The target was thiamine-phosphate kinase from an unclassified Microbacterium.

Target sequence: MPARSRDDDPRLGDISEGTVLRAILTRTAPASHTVLGPGDDAAVIAAPSGSVVATTDTLVHGPDFRLAWSSGYDLGWKAAAVNLADIAAMGARPTALLVALAVPRDMRLSFVQQLSDGFREACAALAPGCAVVGGDLTVSDRLMIAVTALGDLEGRGAVTRSGAREGDVVAVAGELGLAAHGLSVLFGRFRDGDKPVPIDTAVLQAGERAALSAQLRPSPPIGLGPVAAVAGATAMMDISDG

Starting minibinder: MFLLIFIRESTIKKFIKLIIEYFAKFDPDDPDFEVEVFFFKPDGSQFRRLYLRNKKGKLVLSDPDAPAFAEK

Here is the predicted structure of the unmutated complex.
């Protein structure tokens, strides 16, 4: 009988790839349009409309997020939300995410588990039927999260940012300015000089907590992308800094 | 984050109807779920607002510019 467990939350450098893979796969939901899910050399994803909308985005520790301010859950949620919004802005319904991680050897397994939970729950909340269908994990000195999102146009043409016509009405869907307020809270309340310090929610008012939540776990109205396309939107774009 | 959507004035009623129908079928899991949609004329004036919020596990729509229900 092994009596050697010294940590219920091991660092990634101290465990097998199989253990990390199981921790990811047990937290991954099935996607509605996936023919072959994660666990092989590639996933197989249906393209019901004959074309695929695709986007990719990368979050880098330091410039794009700070671990003092963001849990693995927050990062998984936000990384999903950012890419889902790009798909929605084309008038498409998101179908699949691919996630590539570069993770420091000293990162805890619980971080990867939290990240997986964030992706799963963001997809469930924002784009039901979309899920992570594959990816890669590499040990590196820097934490980096790259997401590729795929979507389906459901038989419609893409809505681009360049189609607006004179006389158009503008609809703004989502939270204007709340995430920017949340960023001001982070930089104003949770720094020691130039260094970020951990968030202490006990010192925040309700409006500040809402603003922080919008910054760390945005909830853009992903489903309105296809709805706008069906309604005949002439142009559309996502605004991630709002 | 938000979507900026350009649409013909003549299709506004269709769009709003589709928004309402989409979210009426949605049962949000997130107790803090909220979506706001604001509509602006070309001159920049706001002329319609929709608020969709999770209230005790049900999605509640506020559409102040919608026609009133027969009273009852």
């Amino acid at each position: 009988m092994p009596a050697r467990s010294r940590d219920d939350d091991p660092r990634l450098g101290d465990i097998s790839e199989g253990t990390v893979l199981r921790a990811i796969l047990t937290r991954t939901a099935p996607a509605s349009h996936t023919v072959l899910g994660p666990g092989d050399d590639a996933a197989v994803i249906a393209a019901p409309s004959g074309s695929v909308v695709a986007t990719t985005d990368t979050l880098v520790h330091g410039p794009d997020f700070r671990l003092a301010w963001s849990s693995g859950y927050d990062l998984g949620w936000k990384a999903a939300a950012v890419n889902l919004a790009d798909i929605a802005a084309m008038g498409a319904r998101p179908t699949a995410l691919l996630v590539a991680l570069a993770v420091p050897r000293d990162m805890r397994l619980s971080f990867v588990q939290q990240l997986s939970d964030g992706f799963r729950e963001a997809c469930a909340a924002l784009a039901p039927g979309c899920a992570v269908v594959g990816g890669d994990l590499t040990v590196s000195d820097r934490l980096m999260i790259a997401v590729t999102a795929l979507g389906d146009l459901e038989g419609r043409g893409a809505v681009t940012r360049s189609g607006a016509r004179e006389g158009d009405v503008v609809a703004v869907a989502g939270e204007l300015g709340l995430a920017a307020h949340g960023l001001s809270v982070l930089f104003g309340r949770f720094r020691d000089g130039d260094k970020p310090v951990p968030i202490d929610t006990a010192v925040l008012q309700a409006g500040e907590r809402a603003a922080l939540s919008a910054q760390l776990r945005p909830s853009p109205p992903i489903g309105l992308g296809p709805v706008a396309a069906v309604a005949g939107a002439t142009a559309m774009m996502d605004i991630s800094d709002g | 984050m938000f979507l900026l959507i350009f649409i013909r004035e003549s299709t506004i009623k269709k769009f709003i109807k589709l928004i309402i129908e989409y979210f009426a079928k949605f049962d949000p899991d997130d107790p803090d779920f909220e979506v706001e949609v604001f509509f602006f004329k070309p001159d920049g004036s706001q002329f319609r607002r929709l608020y969709l919020r999770n209230k005790k596990g049900k999605l509640v729509l506020s559409d102040p510019d919608a026609p009133a229900f027969a009273e009852k």

All structures and binding outcomes here were predicted from computer models, not measured.

## Design 1

With F to V at position 39 and F to L at position 47, the target was predicted to find the binder a far looser partner. Binder F39, in the second strand, had covered target V169 and A171, and F47, in the third, had also met V169. Valine reached only V169, and leucine made no lasting contact. The smaller side chains probably left this hydrophobic patch poorly covered. The starting design remained the incumbent.

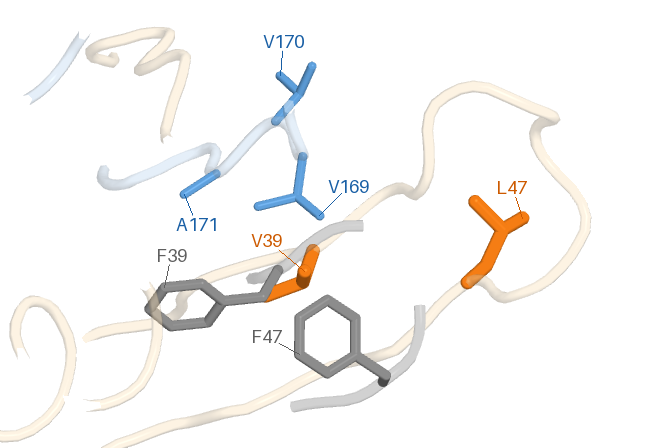
F39V and F47L near target V169, V170 and A171, with old side chains gray, new ones orange and target residues blue. In every panel, a dashed line is a polar contact in that particular model; the text follows the consensus of the predictions, so the two can differ.

## Design 2

The variant with F to R at position 15 and V to A at position 37 was predicted to bind far less tightly than the incumbent. It could not be placed reliably on the target. Binder F15, in the helix, had rested against target V227, A228 and A231, and V37, in the second strand, against A173. A charge on that nonpolar surface or a gap beside A173 could have been responsible. Both swaps were dropped.

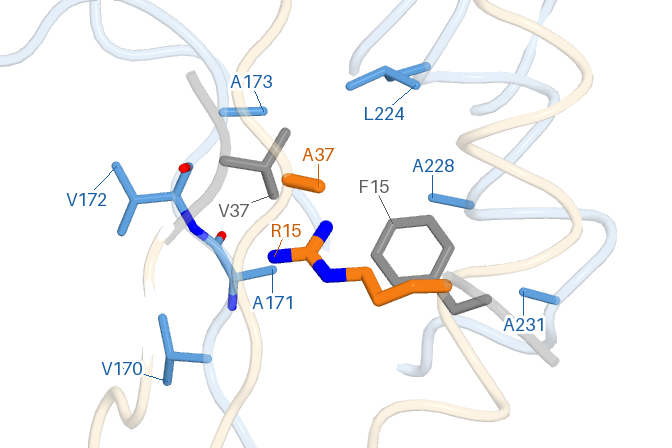
F15R and V37A, laid onto the earlier design's pose, near target A173, A228 and A231.

## Design 3

F to Y at position 2 with F to K at position 38 was flagged as probably indistinguishable from the incumbent. In the binder's first strand, tyrosine preserved the ring's contacts with target V172, G174, L176 and I239. Position 38 held target V172 only through a backbone hydrogen bond, which lysine made equally well. The incumbent stayed.

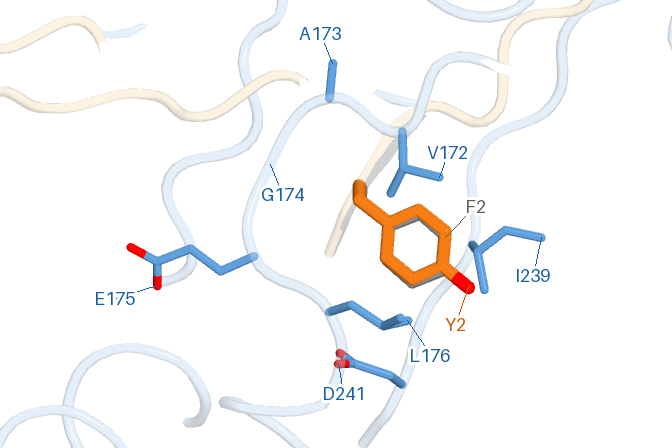
F2Y near target V172, G174, L176 and I239.

## Design 4

The swaps were L to G at position 3 and L to R at position 18. The predicted outcome was a large decline in binding. Glycine kept the first strand's backbone bond to target A173 but lost leucine's contacts with A89, L224 and D238. On the binder helix, arginine retained target V230 but lost A231. Binder M1 also slipped from target A81, V82 and P220. Lost nonpolar coverage and a more flexible strand were plausible causes, and neither swap was kept.

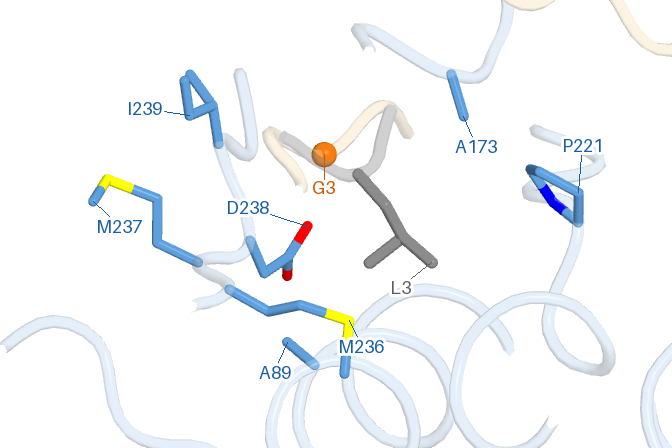
L3G near target A89, A173 and D238.

## Design 5

Given F to W at position 2 and V to N at position 37, the binder was expected to be a much looser partner. No trustworthy bound arrangement emerged. Tryptophan may have crowded the site by target L176 and I239, or polar asparagine may have suited A173 poorly. Design 2 had also lost its placement with binder V37 replaced, which cast suspicion on that position without isolating it. The incumbent stood.

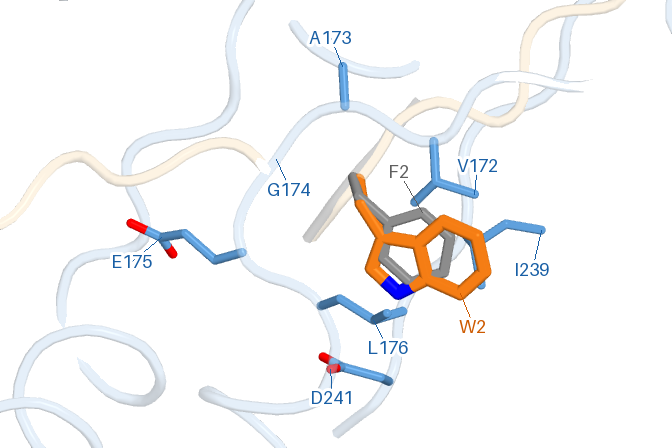
F2W near target V172, L176 and I239.

## Design 6

The complex carrying F to Y at position 6 and F to W at position 38 was modelled as about as tight as the incumbent's. Tyrosine, in the first strand, kept the contacts with target A164, D168, V170 and A235, and its hydroxyl found no partner. Tryptophan reached target L176, while binder F2 lost G174 and L3 lost D238. With no net benefit, both swaps were set aside.

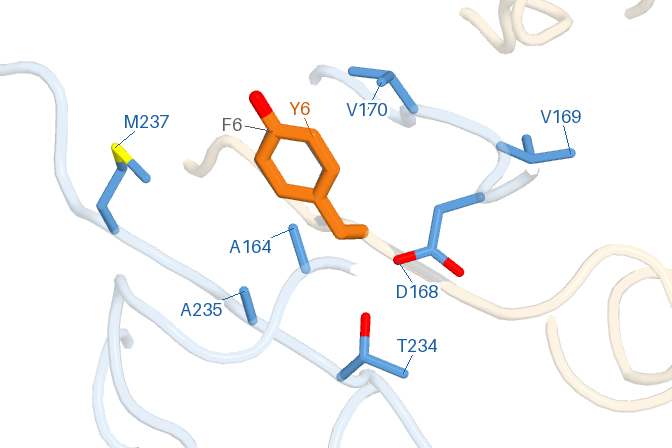
F6Y near target A164, D168, V170 and A235.

## Design 7

F to Y at position 2 plus I to L at position 7 was flagged as probably level with the incumbent in binding. Binder Y2 now also reached target D241. At the end of the first strand, leucine kept the backbone bond to target V169 and the contact with A233, but gave up side-chain contact with V169 and A231. Those contacts were either dispensable or compensated for. Nothing was carried forward.

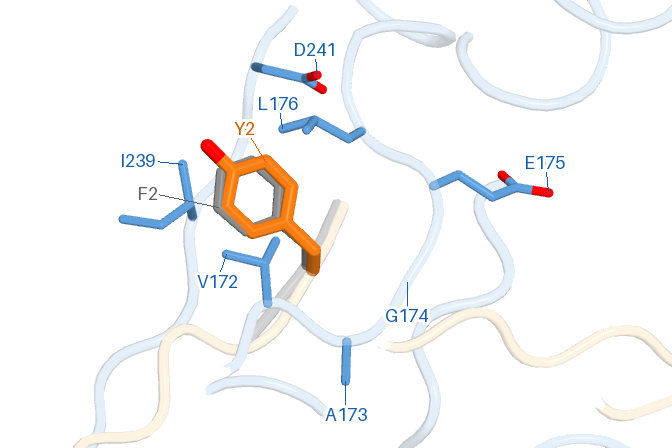
F2Y near target L176, I239 and D241.

## Design 8

The binder received F to Y at position 2 and P to Y at position 31. The computed outcome was improved binding. Binder Y2 again extended to target D241. Loop residue P31 had made no persistent contact, whereas tyrosine lay against target A125 and hydrogen-bonded to its backbone, a role suited to a long ring with a polar tip. Since designs 3 and 7 had carried Y2 without benefit, this new anchor was the likelier cause, though it was never tested alone. This design became the incumbent, with both swaps.

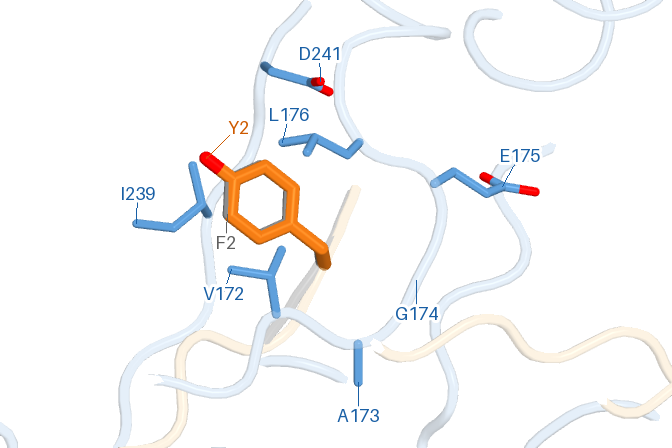
F2Y near target V172, L176, I239 and D241.

## Design 9

With L to F at position 3 and R to M at position 8, the target was predicted to find an essentially unchanged partner. Phenylalanine lost target L224 but spread onto A85, A88, P220, P221 and I222. In the loop after the first strand, binder R8 had formed a salt bridge with target D168 and a hydrogen bond to the E166 backbone, despite the nearby positive charge of R165. Methionine only grazed D168. Gains and losses may have cancelled, and the incumbent stayed.

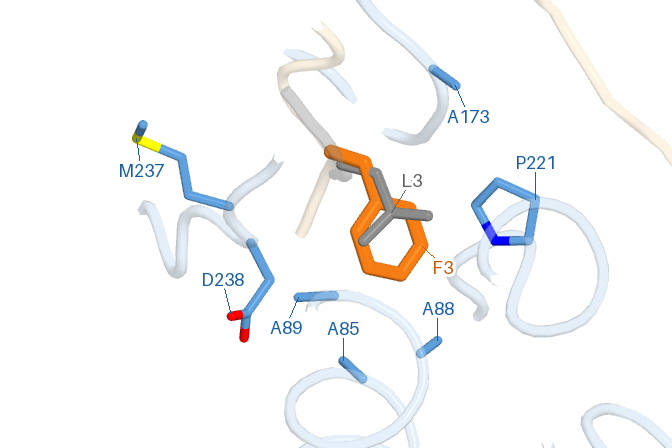
L3F near target A85, A88, A89 and P221.

## Design 10

The variant with L to F at position 4 and Y to F at position 22 was predicted to bind less tightly than the incumbent. Binder L4, in the first strand, had fitted against target V170 and M237, but the ring met V172 and I239 instead. Helix position 22 still touched target G223 and V227. Binder Y31 also lost its hydrogen bond to target A125. Either the altered fit or that lost bond may have mattered, and the swaps were discarded.

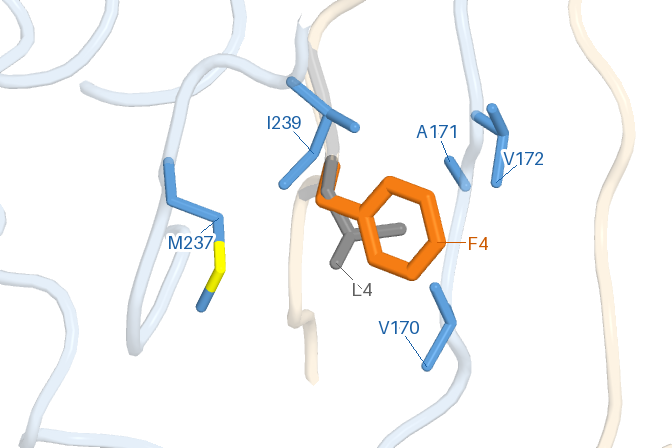
L4F near target V170, V172, M237 and I239.

## Design 11

L to M at position 18 with F to L at position 39 was flagged as probably looser than the incumbent. Methionine added target V227 to V230 and A231, and leucine still reached V169 and A171, so the local contacts did not explain the result. Elsewhere, binder I7 lost side-chain contact with target V169, and Y31 again lost its hydrogen bond. Both swaps were dropped.

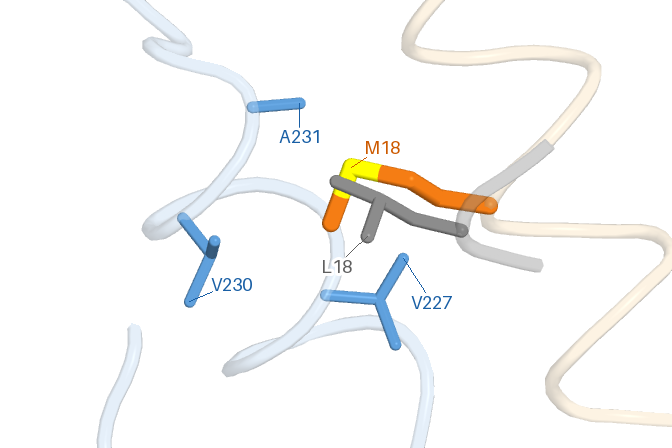
L18M near target V227, V230 and A231.

## Design 12

The swaps were I to V at position 5 and I to L at position 7. Predicted binding hardly changed. Valine, branched like isoleucine and comfortable in a strand, retained the contacts with target A228 and M236 and the backbone bond to A171. Leucine behaved as in design 7. The incumbent was retained.

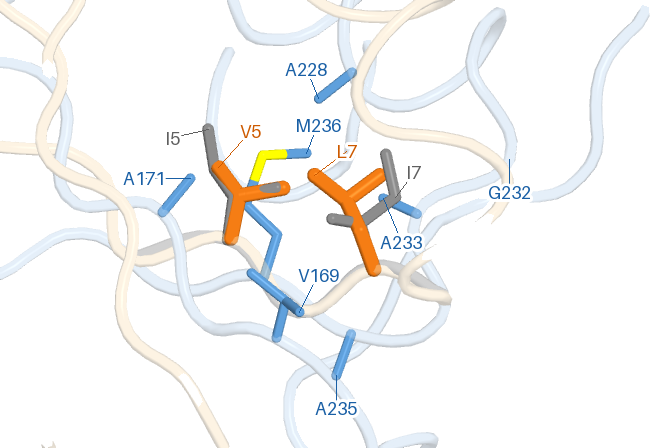
I5V and I7L near target V169, A228, A233 and M236.

## Design 13

Given I to M at position 7 and F to K at position 38, the binder was expected to be a tighter partner. Methionine kept target A233 and the backbone bond to V169, but lost side-chain contact with V169 and A231. Lysine again made only its backbone bond to V172. The contacts offered no explanation for the gain, and neither swap had been tested alone. Both entered the new incumbent.

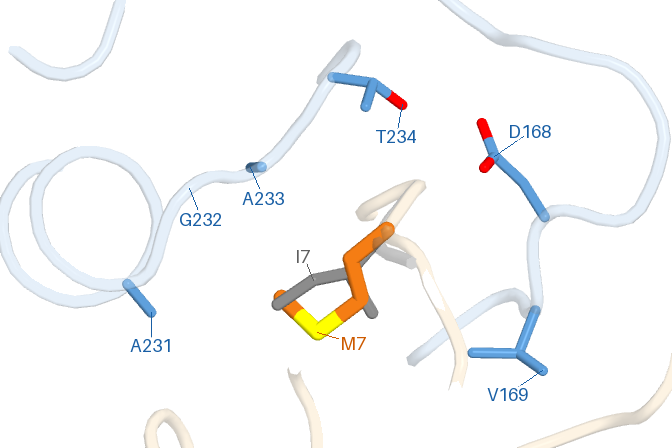
I7M near target V169, A231 and A233.

## Design 14

The complex carrying Y to I at position 2 and R to I at position 8 was modelled as looser than the incumbent's. Binder I2 lost target V172 and D241 while gaining A173 and E175. I8 merely brushed target R165 and D168, without arginine's salt bridge or hydrogen bond. Design 9 had tolerated losing arginine, so the missing ring may have contributed, although its different swaps prevented a clean comparison. Neither swap was kept.

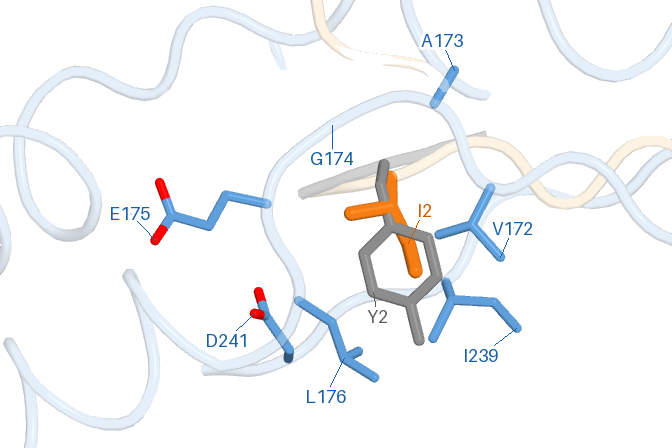
Y2I near target V172, E175, L176 and D241.

## Design 15

L to V at position 4 with M to L at position 7 was flagged as probably looser than the incumbent. Valine kept its backbone bond to target M237, but its shorter side chain reached neither M237 nor V170. Leucine reproduced methionine's contacts. Together with design 10, this suggested that position 4 favored leucine's shape, though a cost from losing M7 remained possible. The incumbent stood.

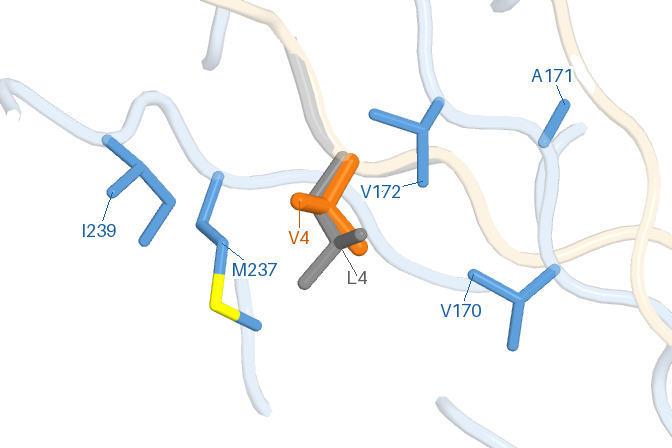
L4V near target V170 and M237.

## The resulting binder

Design 13 was the best overall. It carried F to Y at position 2, I to M at 7, P to Y at 31 and F to K at 38, and was predicted to bind more tightly than the start, with a confidently modelled interface.

Final sequence: MYLLIFMRESTIKKFIKLIIEYFAKFDPDDYDFEVEVKFFKPDGSQFRRLYLRNKKGKLVLSDPDAPAFAEK

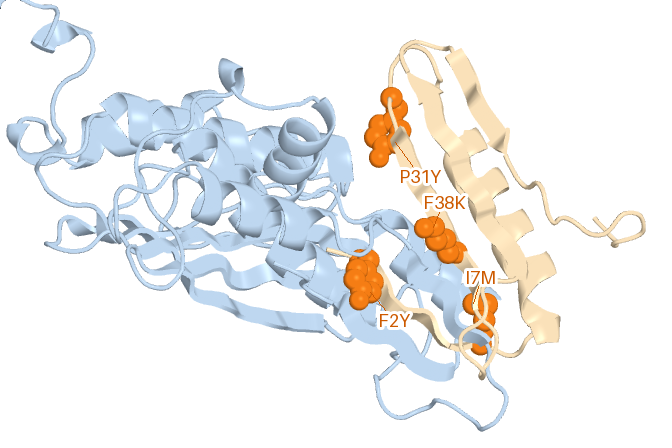
The whole final complex, with the target pale blue, the binder pale orange and side chains that differ from the start as orange spheres.

The predictions favored a binder that completed the target's sheet. Its first strand hydrogen-bonded to target V169–A173 on one side and T234–I239 on the other, and its second strand paired along V170–G174. Binder F15, L18, I19, Y22 and F23 covered the target helix at G223–A231.

Within that frame, the models favored F or Y at binder positions 2 and 6, a large hydrophobe at 3, leucine at 4, and I or V at 5. Methionine at 7 with lysine at 38 did best, though 38 tolerated very different side chains. Tyrosine at 31 offered an extra anchor on target A125, while the salt bridge from position 8 did not appear essential.

Although every swap was tested in a pair, the predictions argued against charge at binder positions 15 and 18, glycine at 3, tryptophan at 2, replacing L4 or V37, and shrinking the rings at 39 and 47.